# Side-chain substitutions in a minibinder for a Rhizobium ArsR family protein

Target, a probable ArsR family transcriptional regulator from Rhizobium (possibly a single domain): MIENDFFRALADPTRRAIFEKLAAGSMNASALREGMEISQPAMSQHLAVLRRAKLVREERQGRFVNYEVDPDGLALIAQWLAKYRAYWPERIAALKVLLKDMDQ

Starting minibinder: NEEEEEVEGGKLSKPTIIRKAARIVREMFDEMLALAIKELEEMLKSGEITEKEFEEYTAIFKLLFSVGEARVLKRLAEAAKQ

Here is the predicted structure of the unmutated complex.
């Protein structure tokens, strides 16, 4: 199932840290390595695993390559989170009322 | 920021609406995470998962809920600029 695939990719603490950094903003592999004591080849391997799980993707910015969270990965996360949505209909209704006032 | 007290016949200011909406979003994600962790605790007690799996899944859940929360809050902040 979907949970097994990306759960396995995120079972490694280093890959969780990489994903967390990218969730805050796109960056290149050198920037990702800052504060991590891993080699460039190890970073490349972790990124490849995350890319195969469709959690991250490459983004071209001229001659530089950045990494960012993959929109497919965000959709998988949203889909997984949706199974808990049944417990919050009152809060969703309150949110809709507030946001309707903003559009008016 | 702007602090118009909600007047009964008036409308809330845009900054106040965004602040209230952000609070609701954070509460929703906190509640969802608590339910998800409770599910993991029950699976650990029943033997469906090991202690190692419980630790890994808990860390993954916290990350996923944090990412979801941050993305919604970012979209609220972007909507406020329009």

The site was largely helical and hydrophobic. Binder helix 1 ran along the target from Y84 to M102, while helix 2 lay against target F6, F7, L10, F19, I77 and W80. All structures and outcomes here were computed, and none was measured experimentally. Each mutant carried substitutions in the binder and was compared with the current lead, initially the starting design.

## The helix 2 face and flanking contacts

L64V+F65M was predicted to weaken binding. Binder L64 had rested against target F6, F7, I77 and W80, and F65 against target W80, L81 and Y84. The mutant could not be placed reliably, but a shorter branch and a missing ring probably left this hydrophobic surface underfilled.

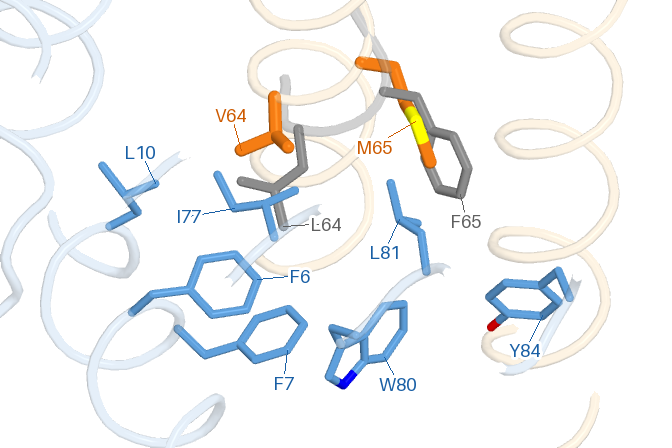
L64V+F65M near target F7, W80 and Y84, with old side chains gray, new ones orange and target residues blue. These views use one predicted model apiece and draw its polar contacts as dashes; the text goes by what most predictions agree on, which may be fewer bonds.

With A21F+I60M, predicted affinity fell sharply. Binder A21 had only grazed target L95, L98 and L99, while I60 lay against target F7 and L10. No dependable arrangement emerged. Phenylalanine may have crowded helix 1, or flexible methionine may have fitted less snugly than isoleucine.

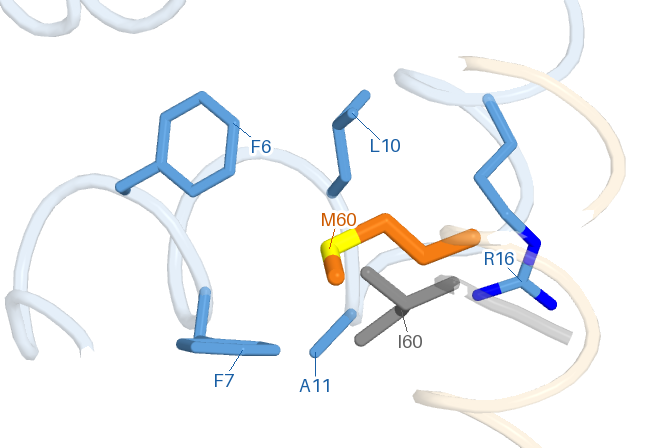
I60M beside target F7 and L10.

K11H+V67A lowered predicted affinity and left the binder's placement uncertain. Binder K11, in a loop, had scarcely reached target Q104, whereas V67 had rested on target F19. Trimming the hydrophobic valine was the more obvious suspect, though the substitutions were not separated.

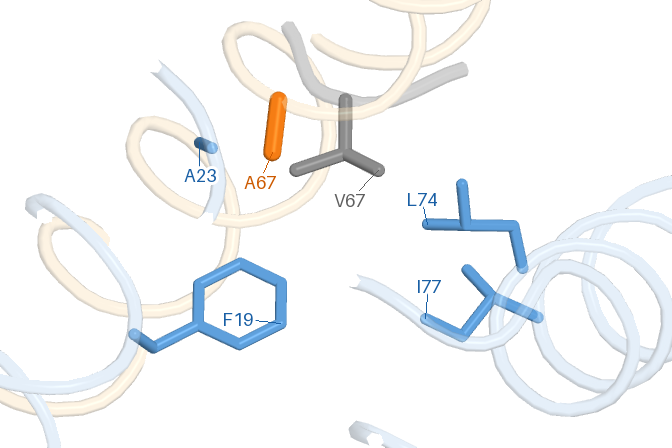
V67A near target F19 and A23.

E56R+I60V was predicted to weaken binding greatly. Binder E56 had lain just within reach of target A11 and R16, so arginine there may have brought like charges together. Valine also shortened the side chain facing target F7 and L10. Without a reliable model of the complex, both explanations remained tentative.

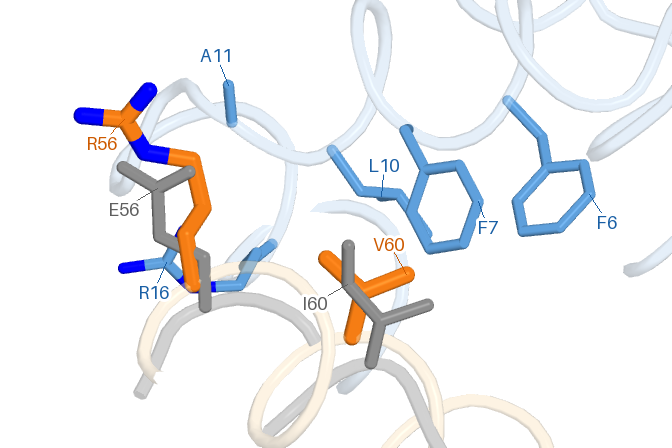
E56R+I60V near target F7, L10, A11 and R16.

Predicted affinity fell with E31D+F65Y, whose binding geometry was unresolved. Binder E31 had formed a salt bridge with target R91, which the shorter aspartate might struggle to reach. Tyrosine added a hydroxyl among target W80, L81 and Y84, where it may have lacked room or a partner.

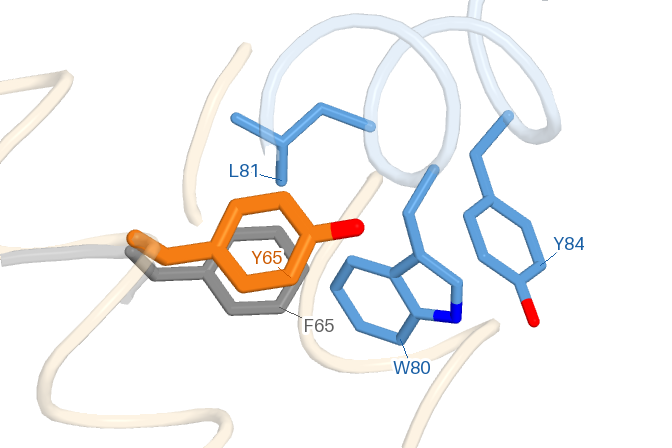
F65Y among target W80, L81 and Y84.

L35V+R71P was predicted to weaken binding. Binder L35 had contacted target Y87, and R71 had lain against target L74. The new contacts could not be established, but valine has less reach than leucine, and proline, lacking a backbone NH, could have distorted helix 2.

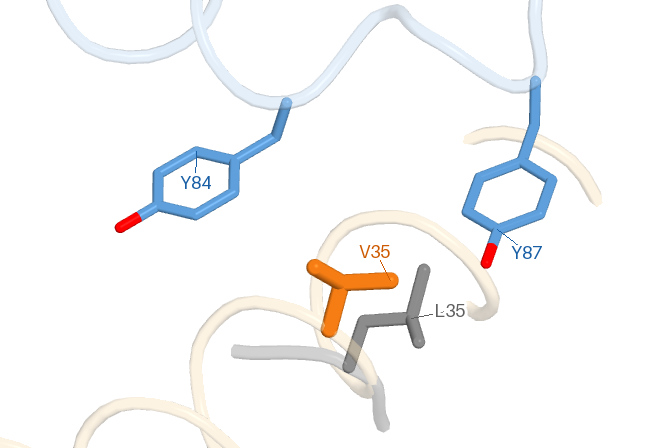
L35V beside target Y84 and Y87.

L63R+F65W brought a large fall in predicted affinity, with no trustworthy placement. Binder L63 had nestled against target R16, F19 and E20, so arginine put a charge into a packed position near another arginine. Tryptophan may also have been too bulky for the space by target W80. The starting design remained the current lead.

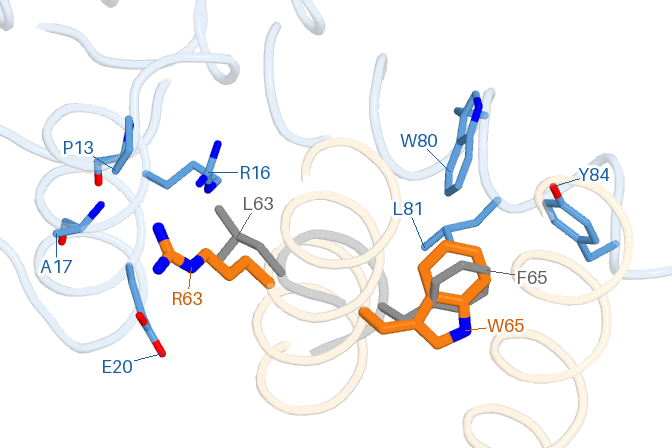
L63R+F65W, laid onto the earlier design's pose, near target R16, E20, W80 and Y84.

## Around target L81 and Y84

F29Y raised predicted affinity. Binder F29 had only brushed target L81, and tyrosine lightly touched both L81 and R85. Nearby, binder M28 gained contact with target I92. A hydroxyl may suit this partly polar edge, although such light contacts did not fully explain the gain. This mutant became the current lead.

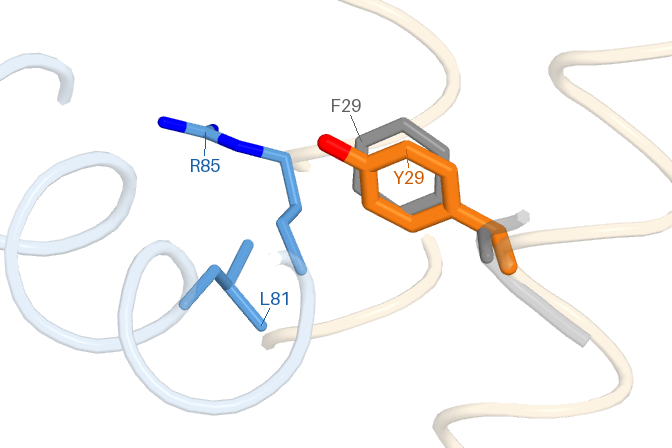
F29Y near target L81 and R85.

With L35I+F61L, predicted affinity fell. Binder I35 kept the leucine's contacts with target Y87 and W88 and added Y84, while binder E39 gained a hydrogen bond to target Y87. Binder L61 still met target F7 and W80. These contacts did not account for the fall, though leucine may have matched the aromatic partners less well than a ring.

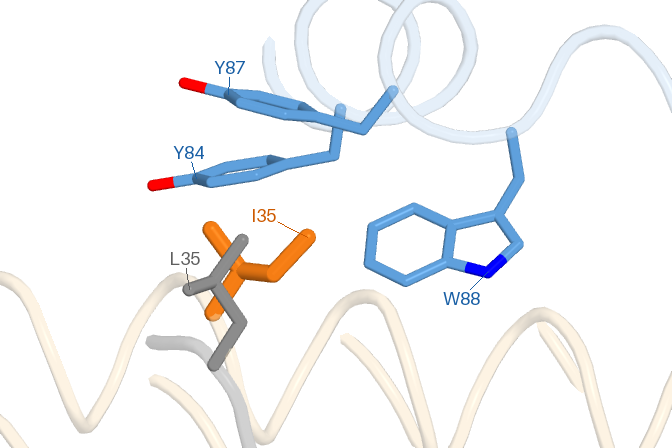
L35I beside target Y84, Y87 and W88.

F65L alone was predicted to weaken binding greatly. Leucine retained target L81 but lost W80 and Y84. Elsewhere, binder M28 lost target I92, and E31 lost its packing and hydrogen bond with target W88. New contacts from binder K11 to target Q104 and binder V67 to target A23 evidently did not compensate. With the earlier methionine, tyrosine and tryptophan mutants, this suggested a space closely fitted to phenylalanine.

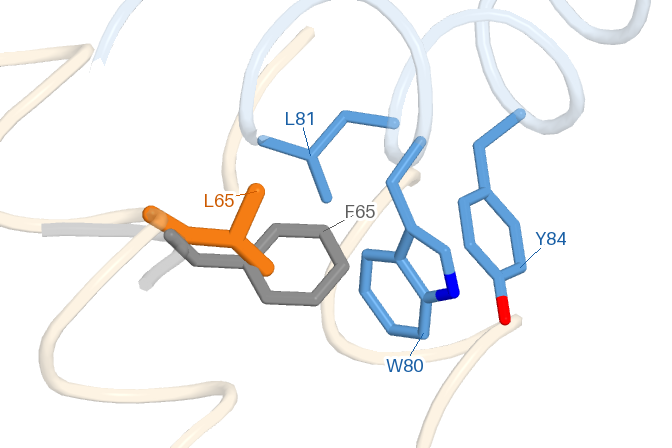
F65L among target W80, L81 and Y84.

## Target E20 and the C-terminal helix

I37L+S66K was predicted to strengthen binding. Binder position 37 made no persistent target contact with either side chain. Neither had S66, but lysine there lay against target E20 and formed a salt bridge. That charge pair was the likeliest source of the gain, although an effect of leucine on the binder's own helix could not be excluded. Both substitutions passed into the current lead.

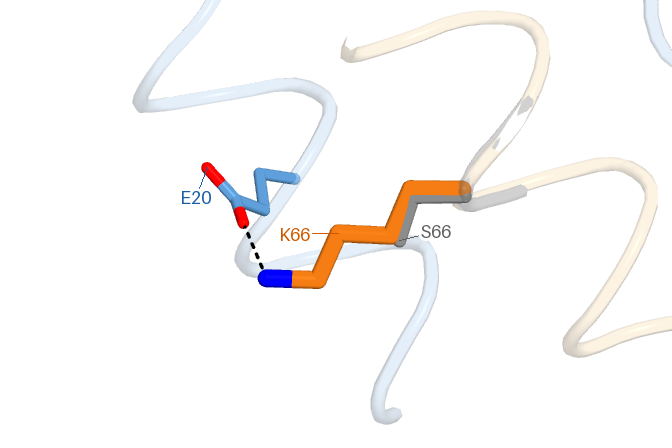
S66K beside target E20.

I24F+L76M lowered predicted affinity. Binder I24 had fitted against target R91, A94 and L95, whereas phenylalanine met L98 instead. Methionine gave up the contact between binder L76 and target L99. Binder M28 also lost target I92, and L35 lost target Y84, suggesting that helix 1 had shifted, perhaps to accommodate the ring.

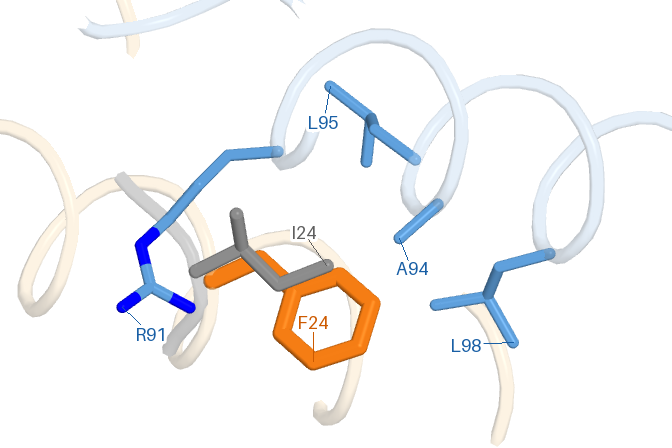
I24F near target R91, A94, L95 and L98.

A79S left predicted affinity essentially unchanged. Alanine and serine alike only grazed target M102, so the added hydroxyl probably had little to gain or disturb. The substitution was not kept.

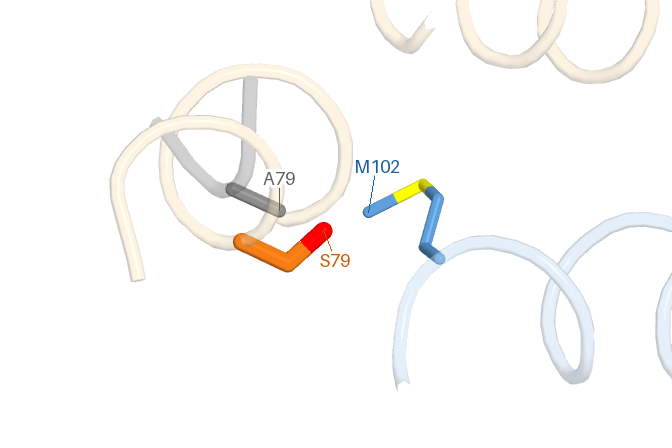
A79S near target M102.

## The aromatic patch and its borders

Predicted affinity dropped steeply with F61L+L64Y. Binder F61 had contacted target I2, F7 and W80, and L64 had sat among target F6, F7, I77 and W80. The mutant's position was uncertain. Tyrosine may have been too large and polar for the leucine's place, compounding the loss of the ring at 61.

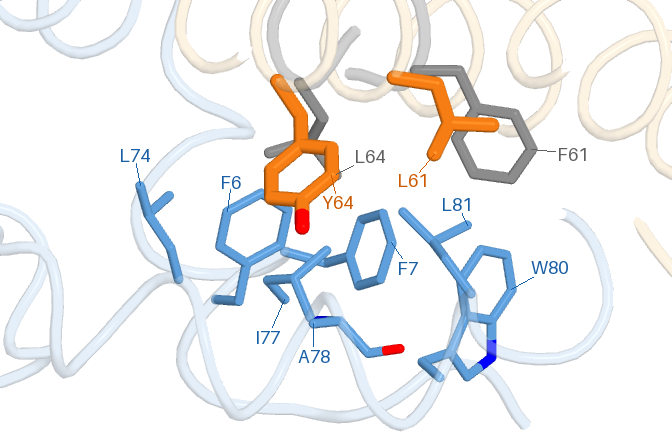
F61L+L64Y among target F6, F7, I77 and W80.

A36T+F61Y was predicted to weaken binding. Threonine replaced binder A36's packing against target Y84 with a hydrogen bond. Binder Y61 kept target I2, F7 and W80 and added M1, while Y57 gained target F7. Along helix 1, however, binder I24, M28 and M32 lost target A94, W88 and R85, respectively. The branched threonine may have nudged that helix away.

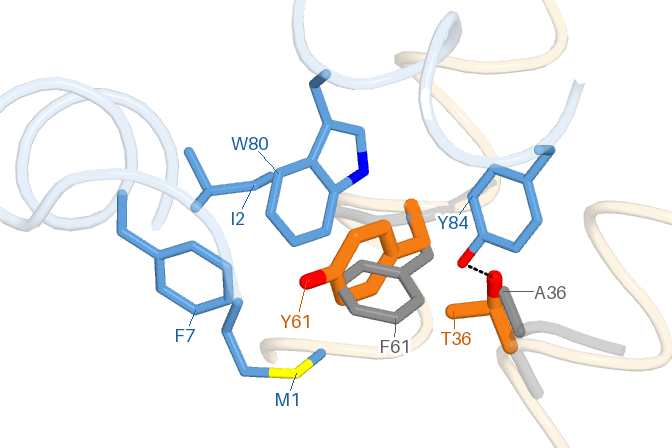
A36T+F61Y near target M1, I2, F7, W80 and Y84.

E56N made no appreciable difference to predicted affinity and was not retained. Binder E56 had rested on target A11, while asparagine only skimmed A11 and R16. Binder Y29 gained a hydrogen bond to target R85. A negative charge at 56 thus appeared dispensable.

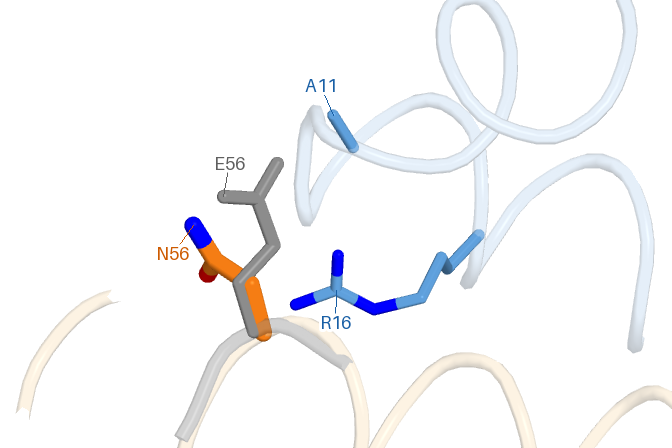
E56N near target A11 and R16.

With E31M+M32V, predicted affinity fell. Methionine at 31 still touched target W88 but lost the glutamate's hydrogen bond to it and the salt bridge to target R91. Valine at 32 kept target Y84 but exchanged R85 and W88 for W80 and L81. Helix 1 seemed to slide: binder Y29 gained target I77 and L81, binder A36 moved from target Y84 to W80, and binder V25 and L35 lost target L95 and W88, respectively.

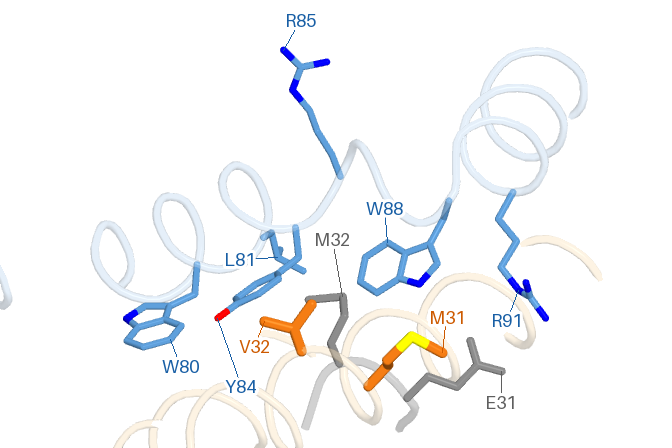
E31M+M32V near target Y84, R85, W88 and R91.

K20L+F61Y was predicted to strengthen binding and became the current lead. Leucine kept the lysine's contact with target L98, offering a fully nonpolar side chain to a nonpolar partner. Tyrosine retained target F7 and W80 but not I2. Because F61Y had also appeared in the less favorable A36T mutant, its partner substitution seemed to matter, and its own contribution remained unknown.

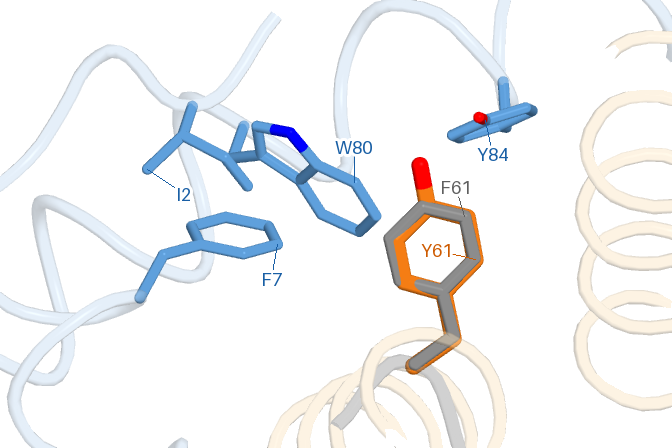
F61Y near target I2, F7 and W80.

M32I lowered predicted affinity and was not kept. Isoleucine met target Y84, R85 and W88 just as methionine had, but binder M28 lost target W88. As with valine at this position, branching near the backbone may have disturbed packing that flexible methionine allowed.

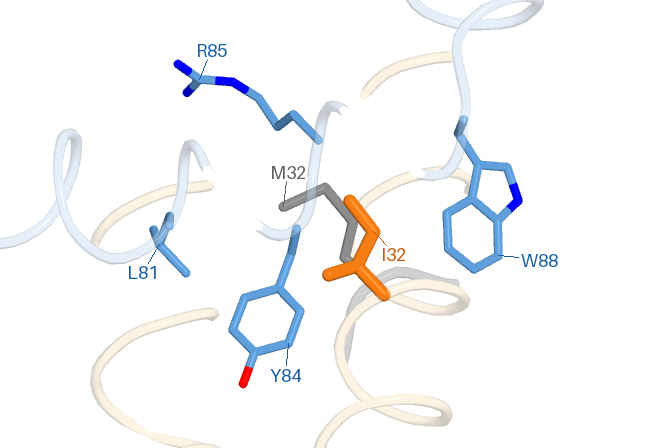
M32I beside target Y84, R85 and W88.

## What the target wants from a binder

The best design combined K20L, F29Y, I37L, F61Y and S66K. Its interface was modelled with confidence, and its predicted affinity was far above that of the starting design.

Final minibinder: NEEEEEVEGGKLSKPTIIRLAARIVREMYDEMLALALKELEEMLKSGEITEKEFEEYTAIYKLLFKVGEARVLKRLAEAAKQ

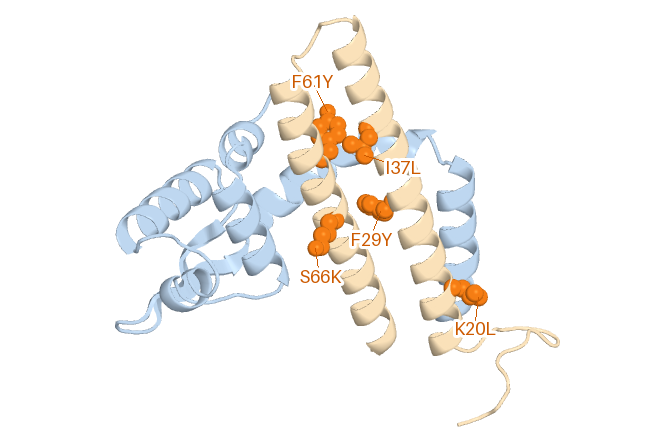
The final complex, with the target pale blue, the binder pale orange and side chains that differ from the start as orange spheres.

On binder helix 2, the predictions favored closely fitted hydrophobic side chains. The clearest case was F65, against target W80, L81 and Y84. Evidence from paired substitutions also supported I60, L63, L64, V67 and an aromatic ring at 61, covering the target surface around F7, L10, F19 and W80.

On helix 1, they favored flexible M32 by target W88 and tyrosine at 29 near target R85. Less directly, they supported binder L35, a small A36, and aliphatic residues at 20 and 24 along the target's C-terminal helix. Charge appeared useful where it had a partner, as with binder E31 and target R91, or binder K66 and target E20. Binder positions 56 and 79 tolerated small polar replacements.

The predictions argued against shrinking or enlarging the helix 2 core residues, branching near the backbone at 32, and probably proline or buried charge within helix 2. Extra contacts alone were a poor guide, since several mutants gained them while predicted affinity fell.